Side-chain changes in a minibinder for a GNAT acetyltransferase

The target is a GNAT family N-acetyltransferase from Glutamicibacter: MNGTGNELAIERIDVQHEAAVQQLFQSNREYCVRVTGAPATADAAFKALSELPPGVDAQNKIDLGLWEGSELAVFADLILGWPHADTAHIGLLMVSTSAKSRGYGRRMHEEVLNLVAKHPQITRLRISIVQSNADLAEGFWQRMGYRNTGESFAYTAGTVQSTAHIWMRPVGRSTGAQGERSL

The starting binder has 65 residues: MTAREKQLEEYKELQKLAKSWGLNVKIYTDSDGSIKVKFSKEKFKKLTEEQKERIQDYLPVYKPI

The two are predicted to dock like this:
């Protein structure tokens, strides 16, 4: 964890932090509308902090928060060993609207890479990008080293009926030198 | 065909496949209207790695970006 001395801290979070995560979802109205067809529901944060893919043990869910003082600036949801044993899936990486353009998304992603590196069975990272949010999401994830795999699947949530596209990157141990300077 | 219809067809195929291995997959509608599946974690863990991977091929999406 690289949070000491800067007023920035990255920590594991859970349902005790529901209120802060709910504020984060509410600040990201455009994301919520693009992905679910509506602003965040009252249970959005609870679901994000408690839901797992079917068949996955709770110990494989890791939620991280980047705190700027008392404010939650970034939430990341990580599932280890899903959908395959060699894969870590990032379910969400959401930056507060007030904290955007400060490099916090990249900083959280670097923490995810550090965490995943402690699990040698994990060799690749995976995301899915919904077509209805693709123009907002793709640039950041391309810069983080992800590539579209060409796989896509039907996606529904709320009133949205769309397509989710699978992107992946390999896990790298030496990315810190290059990644630290390319923000 | 709509994304909802396509997703439901895929989940019904999963349900049939999983039943042949002793795993009952329930298809349900979540509170936000999305179609989801659930099944016994205990029975899922007892499947072979190949069977687990075939099931996961039907469940490729979780909380997209």
């Amino acid at each position: 964890m690289n949070g000491t001395g800067n007023e920035l801290a990255i920590e594991r979070i859970d349902v005790q932090h529901e209120a802060a995560v709910q504020q984060l979802f509410q600040s990201n109205r455009e994301y919520c509308v693009r992905v679910t067809g509506a602003p965040a529901t009252a249970d959005a944060a609870f679901k994000a902090l408690s839901e797992l893919p079917p068949g996955v043990d709770a110990q494989n869910k890791i939620d991280l928060g980047l705190w700027e003082g008392s404010e939650l600036a970034v939430f990341a949801d990580l599932i280890l060993g899903w959908p395959h044993a060699d894969t870590a899936h990032i379910g969400l990486l959401m930056v507060s609207t007030s904290a955007k353009s400060r490099g916090y998304g990249r900083r959280m992603h670097e923490e995810v890479l550090n965490l995943v590196a402690k699990h040698p069975q994990i060799t690749r990272l995976r995301i899915s990008i919904v077509q209805s949010n693709a123009d907002l999401a793709e640039g950041f994830w391309q810069r983080m080293g992800y590539r579209n795999t060409g796989e896509s699947f039907a996606y529904t949530a709320g009133t949205v009926q769309s397509t989710a596209h699978i992107w992946m990157r390999p896990v790298g141990r030496s990315t810190g030198a290059q990644g630290e300077r390319s923000l | 065909m709509t994304a909802r219809e396509k997703q439901l067809e895929e989940y019904k195929e999963l349900q049939k496949l999983a039943k042949s291995w002793g795993l009952n997959v329930k298809i349900y509608t979540d509170s936000d209207g999305s179609i989801k599946v659930k099944f016994s974690k205990e029975k899922f863990k007892k499947l072979t790695e190949e069977q687990k991977e075939r099931i996961q091929d039907y469940l490729p999406v979780y909380k997209p970006i």

The binder's C-terminal tail lies along target strands that include H89, G91 and S128. Its other segments meet the target's K47 and E51 and the loops around P54, H84 and G158. All structures and changes in binding here are computed, not measured. Each trial modifies the baseline, the best design so far.

Trial 1. K6D with D30T is predicted to weaken binding greatly. In the baseline, binder K6 in the first helix rests against target A154, and D30 in the first strand forms a salt bridge with target K47. The variant has no reliable modelled pose, and neither substitution can be singled out.

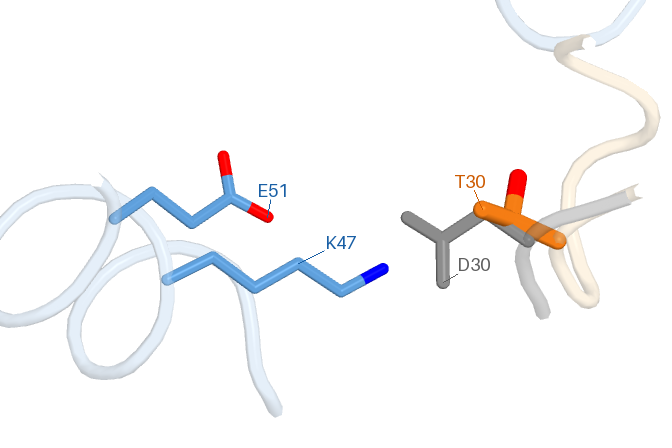
D30T beside target K47 and E51, with the old side chain gray, the new one orange and target residues blue. Each close-up shows one of several predicted models, with close polar atoms joined by dashes; the discussion ignores those that don't recur across predictions.

Trial 2. Carrying S31T, the binder is expected to bind about as well as the baseline. Threonine keeps this loop's hydroxyl and its hydrogen bond to target K47, and adds another to D43. Binder K6 loses touch with target A154, perhaps offsetting that addition.

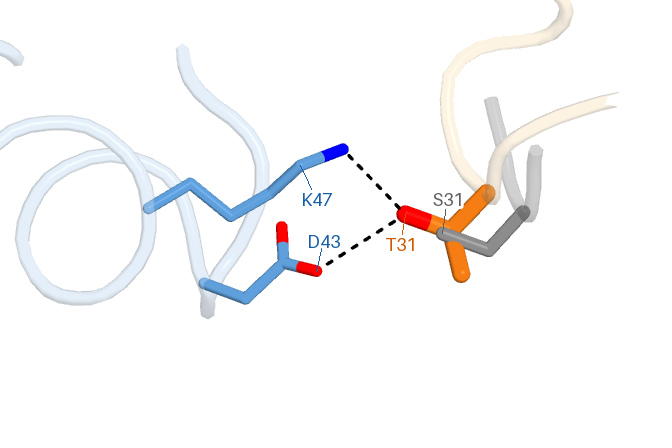
S31T with target D43 and K47.

Trial 3. Together, D32A and Q56I seem to hurt predicted binding. The binder loop at 32 loses its backbone hydrogen bond to target G158. In the third helix, isoleucine cannot reproduce glutamine's hydrogen bond to target W82 and only grazes P83 and H84. Either loss could matter.

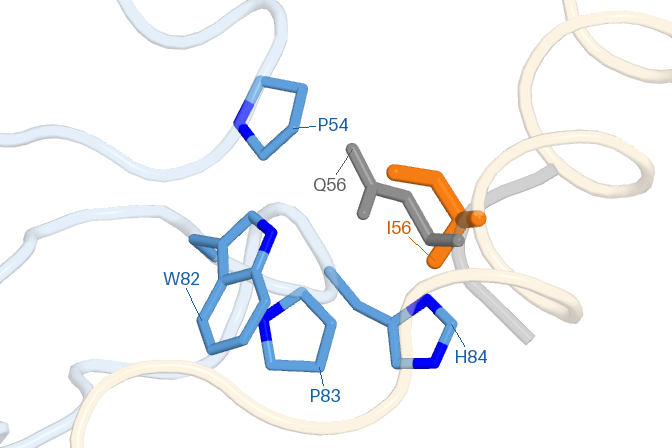
Q56I with target W82, P83 and H84.

Trial 4. The variant with K36E and I65V is predicted to bind far less tightly. Binder K36, in the second strand, pairs with target E51, which glutamate would probably repel. The terminal I65 nestles against target I127 and W141, and valine has less reach. With no dependable pose, both explanations remain conjecture.

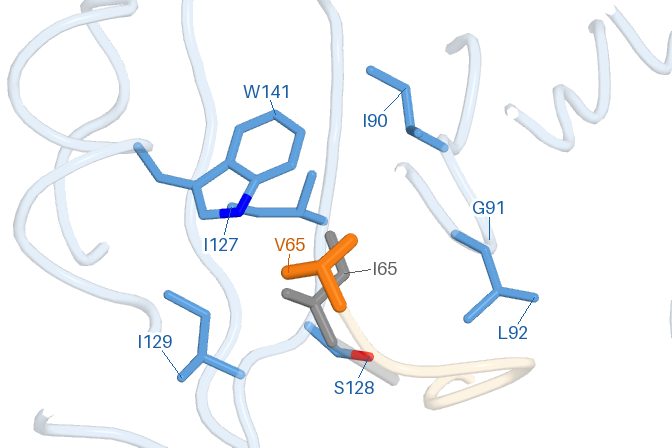
I65V among target residues including I127, S128 and W141.

Trial 5. K63R appears to boost binding in the model, and joins the baseline. This tail position keeps its salt bridge to target E51 and its contact with G91, while its packing shifts from E51 to A48. Arginine's broad, flat end plausibly fills the space better while preserving the charge.

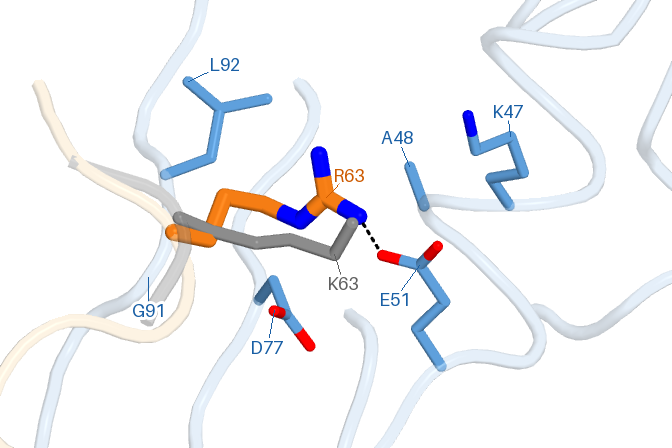
K63R with target A48, E51 and G91.

Trial 6. The calculations predict weaker binding for Y62L. The tail's tyrosine sits among target E51, L52, P53, I79, W82 and G91, hydrogen bonding to K61, D77 and the E51 backbone. Leucine retains only packing against E51 and L52, suggesting that this pocket needs the ring, the hydroxyl or both.

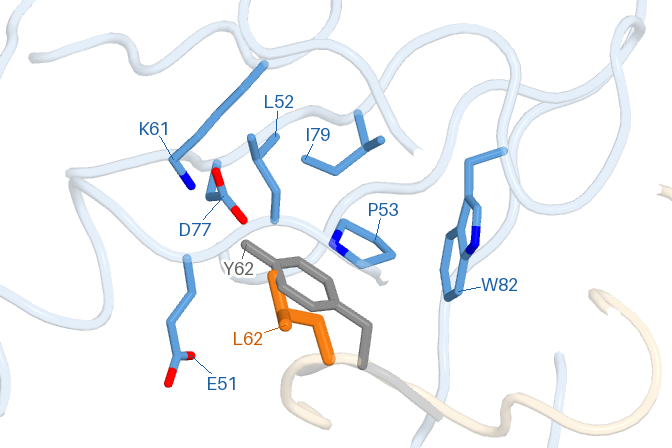
Y62L with target E51, L52, P53, K61, D77, I79 and W82.

Trial 7. With Q56N and V61P, the binder forms a stronger predicted interaction, and both substitutions are carried forward. The shorter amide at 56 trades a hydrogen bond to target W82 for one to the P83 backbone. Position 61 moves from target Y155 and A164 to H89, S128, F153 and I166. Proline may also stiffen the tail, but the gain belongs to the pair.

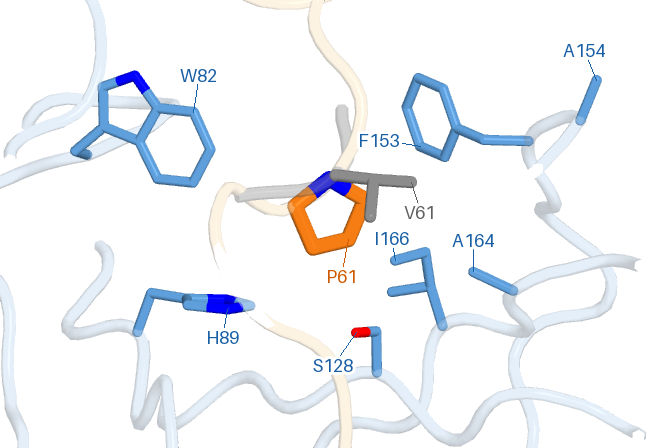
V61P with target H89, S128, F153, A164 and I166.

Trial 8. N56K seems to hurt modelled binding badly. Lysine keeps both the packing and the backbone hydrogen bond with target P83, so its own contacts do not explain the drop. Nearby, binder D57 loses a hydrogen bond to target H84 while binder E53 gains one. A long, positive side chain may unsettle this patch.

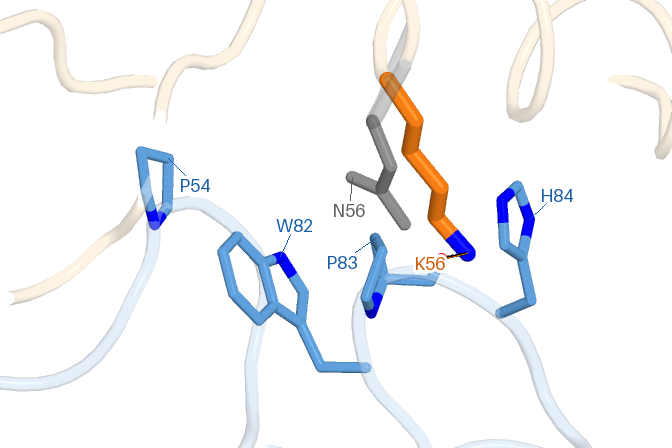
N56K with target W82, P83 and H84.

Trial 9. Taken alone, K41M may well leave predicted affinity about where it is. In the second helix, methionine gives up lysine's salt bridge to target D57, but stays against G55 and adds V56. The extra nonpolar contact may compensate.

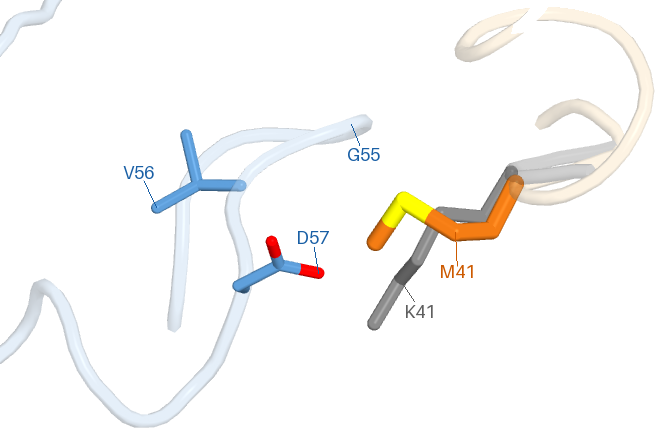
K41M with target G55, V56 and D57.

Trial 10. Q7E appears to compromise computed binding. In the first helix, glutamine hydrogen bonds to target T156 and the A154 backbone. Glutamate keeps T156 and adds contacts with its backbone and Y155, but loses A154. Unlike an amide, a carboxylate cannot donate to a backbone carbonyl, which may explain the cost.

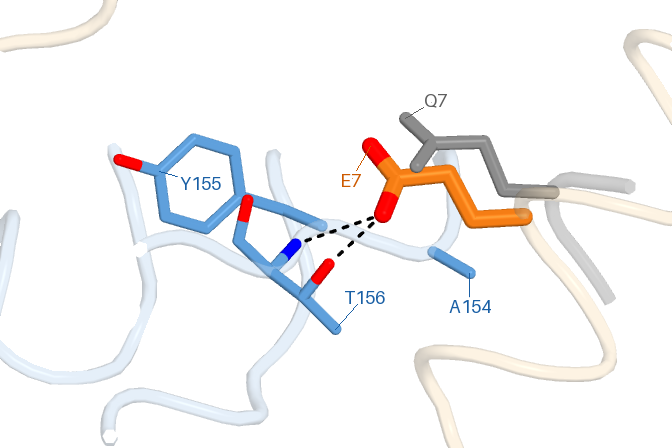
Q7E with target A154, Y155 and T156.

Trial 11. I35N with F39V is predicted to weaken binding. Strand position 35 only brushes target T156 before and after. At loop position 39, phenylalanine covers target P54 and G55, whereas valine reaches just P54. The smaller contact could be responsible, as could a polar residue disturbing the binder's fold.

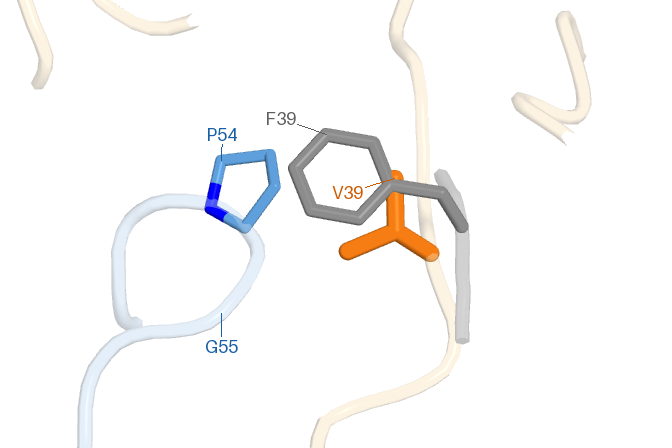
F39V with target P54 and G55.

Trial 12. Carrying E42K, the binder roughly matches the baseline in predicted affinity. Neither side chain at this second-helix position makes lasting contact with the target, which probably explains why reversing the charge matters so little.

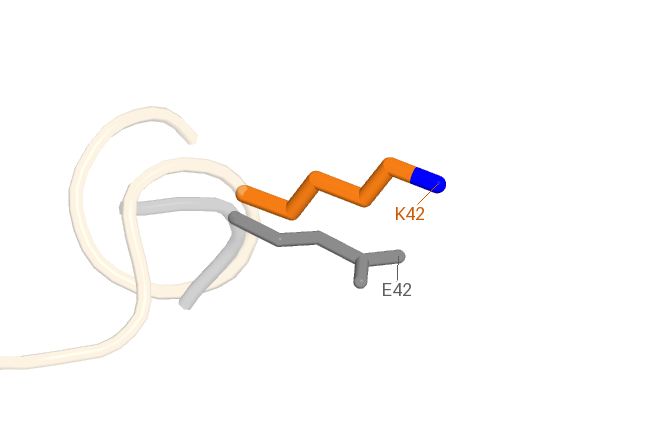
E42K, with no target residue near enough to draw.

Trial 13. The combination of F44E and K45R seems to hurt predicted binding severely. In the second helix, arginine preserves the salt bridge to target D57, but glutamate hardly reaches G55, where phenylalanine lay. Binder F39 also leaves G55. Losing this aromatic cover is the likelier cause, though neither substitution is tested alone.

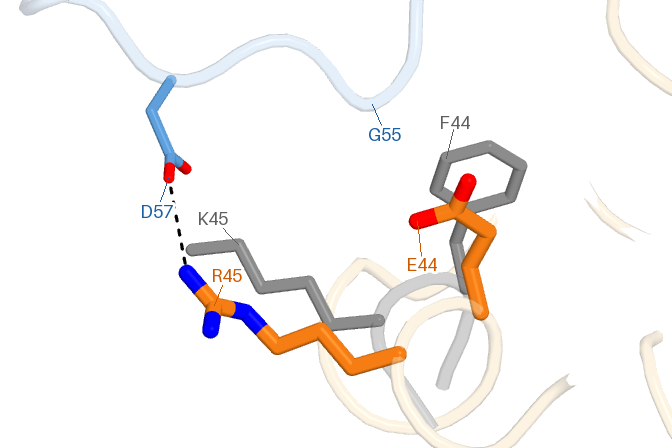
F44E and K45R with target G55 and D57.

Trial 14. On its own, K36F is expected to bind less tightly than the baseline. Phenylalanine gives up the salt bridge to target E51 and finds no stable contact in exchange. Binder D30 and S31 also let go of target K47. The lysine may help organize this charged patch.

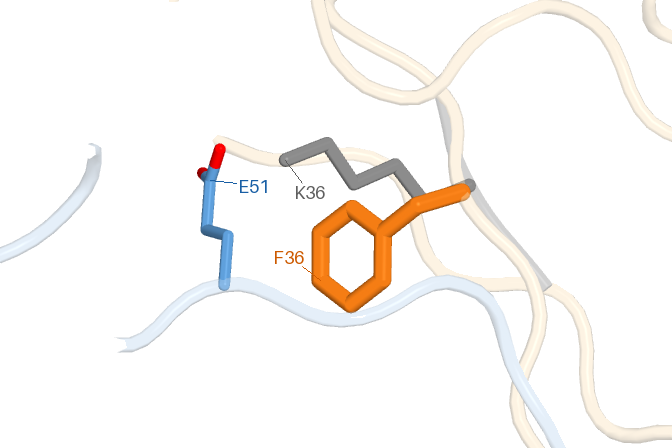
K36F with target E51.

Trial 15. E53N appears about neutral in the model. Both side chains lean on target H84 from the third helix, so this contact does not seem to require a negative charge.

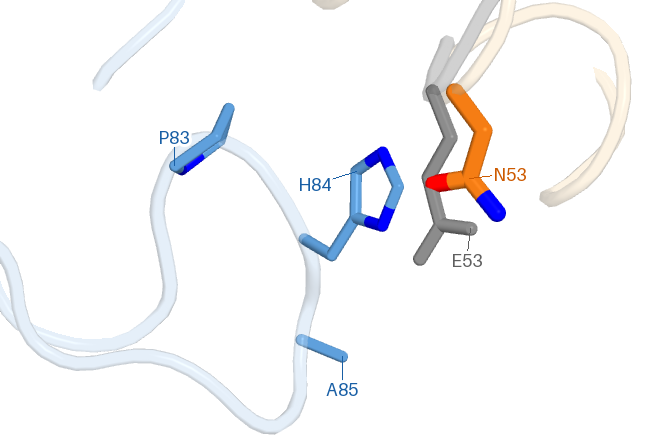
E53N with target P83, H84 and A85.

Trial 16. S34N with Y58K is predicted to leave binding essentially unchanged. Strand position 34, previously skimming target T156 and A157, gains a hydrogen bond to the G158 backbone. Helix position 58 remains marginal to target F153. Elsewhere, binder D32 replaces D30 as the partner of target K47, and binder Q7 loses its bond to A154, so gains and losses may cancel.

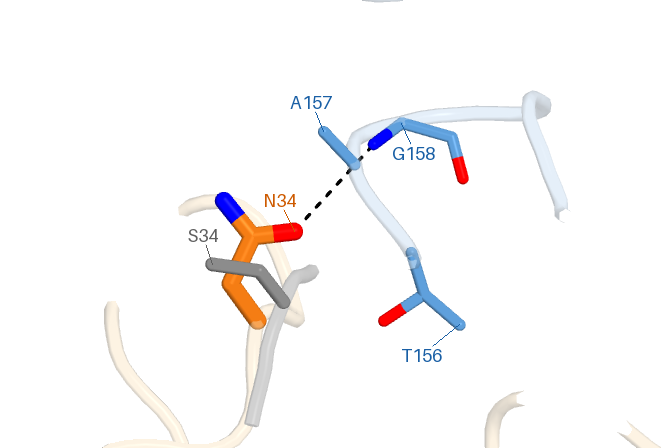
S34N with target T156, A157 and G158.

Trial 17. With P61V and R63F, the binder forms a weaker predicted interaction. Valine returns to target Y155 and A164, giving up proline's broader contacts. Phenylalanine packs against target F25, A48, D77 and G91 but cannot keep the E51 salt bridge. Either change could account for the decline.

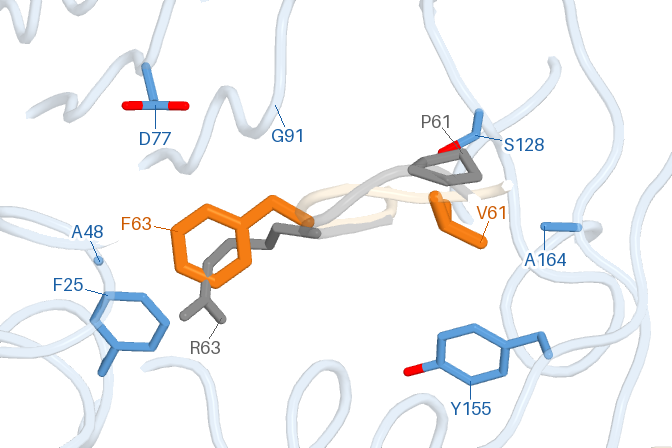
P61V and R63F with target F25, A48, D77, G91, Y155 and A164.

The best design is the baseline set in trial 7, carrying Q56N, V61P and K63R. Its modelled interface is confident, and its predicted binding is far better than the starting binder's: MTAREKQLEEYKELQKLAKSWGLNVKIYTDSDGSIKVKFSKEKFKKLTEEQKERINDYLPPYRPI

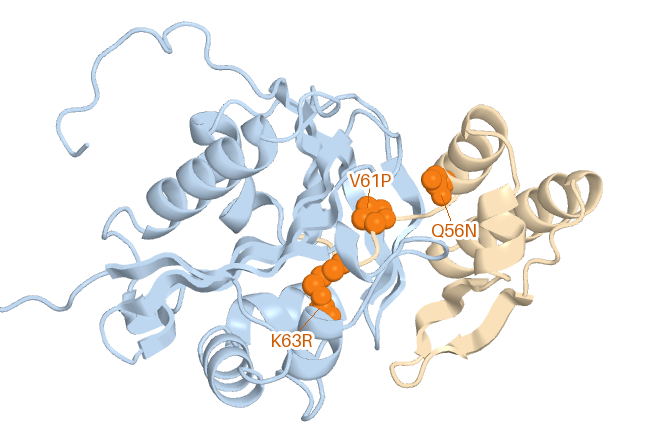
The final complex, with the target pale blue, the binder pale orange and side chains that differ from the start as orange spheres.

The predictions favor a binder whose tail carries much of the interface. They prefer tyrosine to leucine at 62, in the pocket by target D77 and W82, and arginine to lysine at 63, facing target E51. Binder P64 and I65 add packing and backbone hydrogen bonds, though their individual worth is untested. Proline at 61 and asparagine at 56 are supported as a pair.

Beyond the tail, the predictions favor lysine at binder position 36, again facing target E51, and glutamine over glutamate at 7. Less certainly, they favor phenylalanines at 39 and 44 over the target's P54 and G55. Binder positions 31, 34, 41, 42, 53 and 58 tolerate the substitutions tried. The changes to avoid are lysine at 56, removal of the positive charges near target E51, and replacement of well-packed aromatic rings with smaller or charged side chains.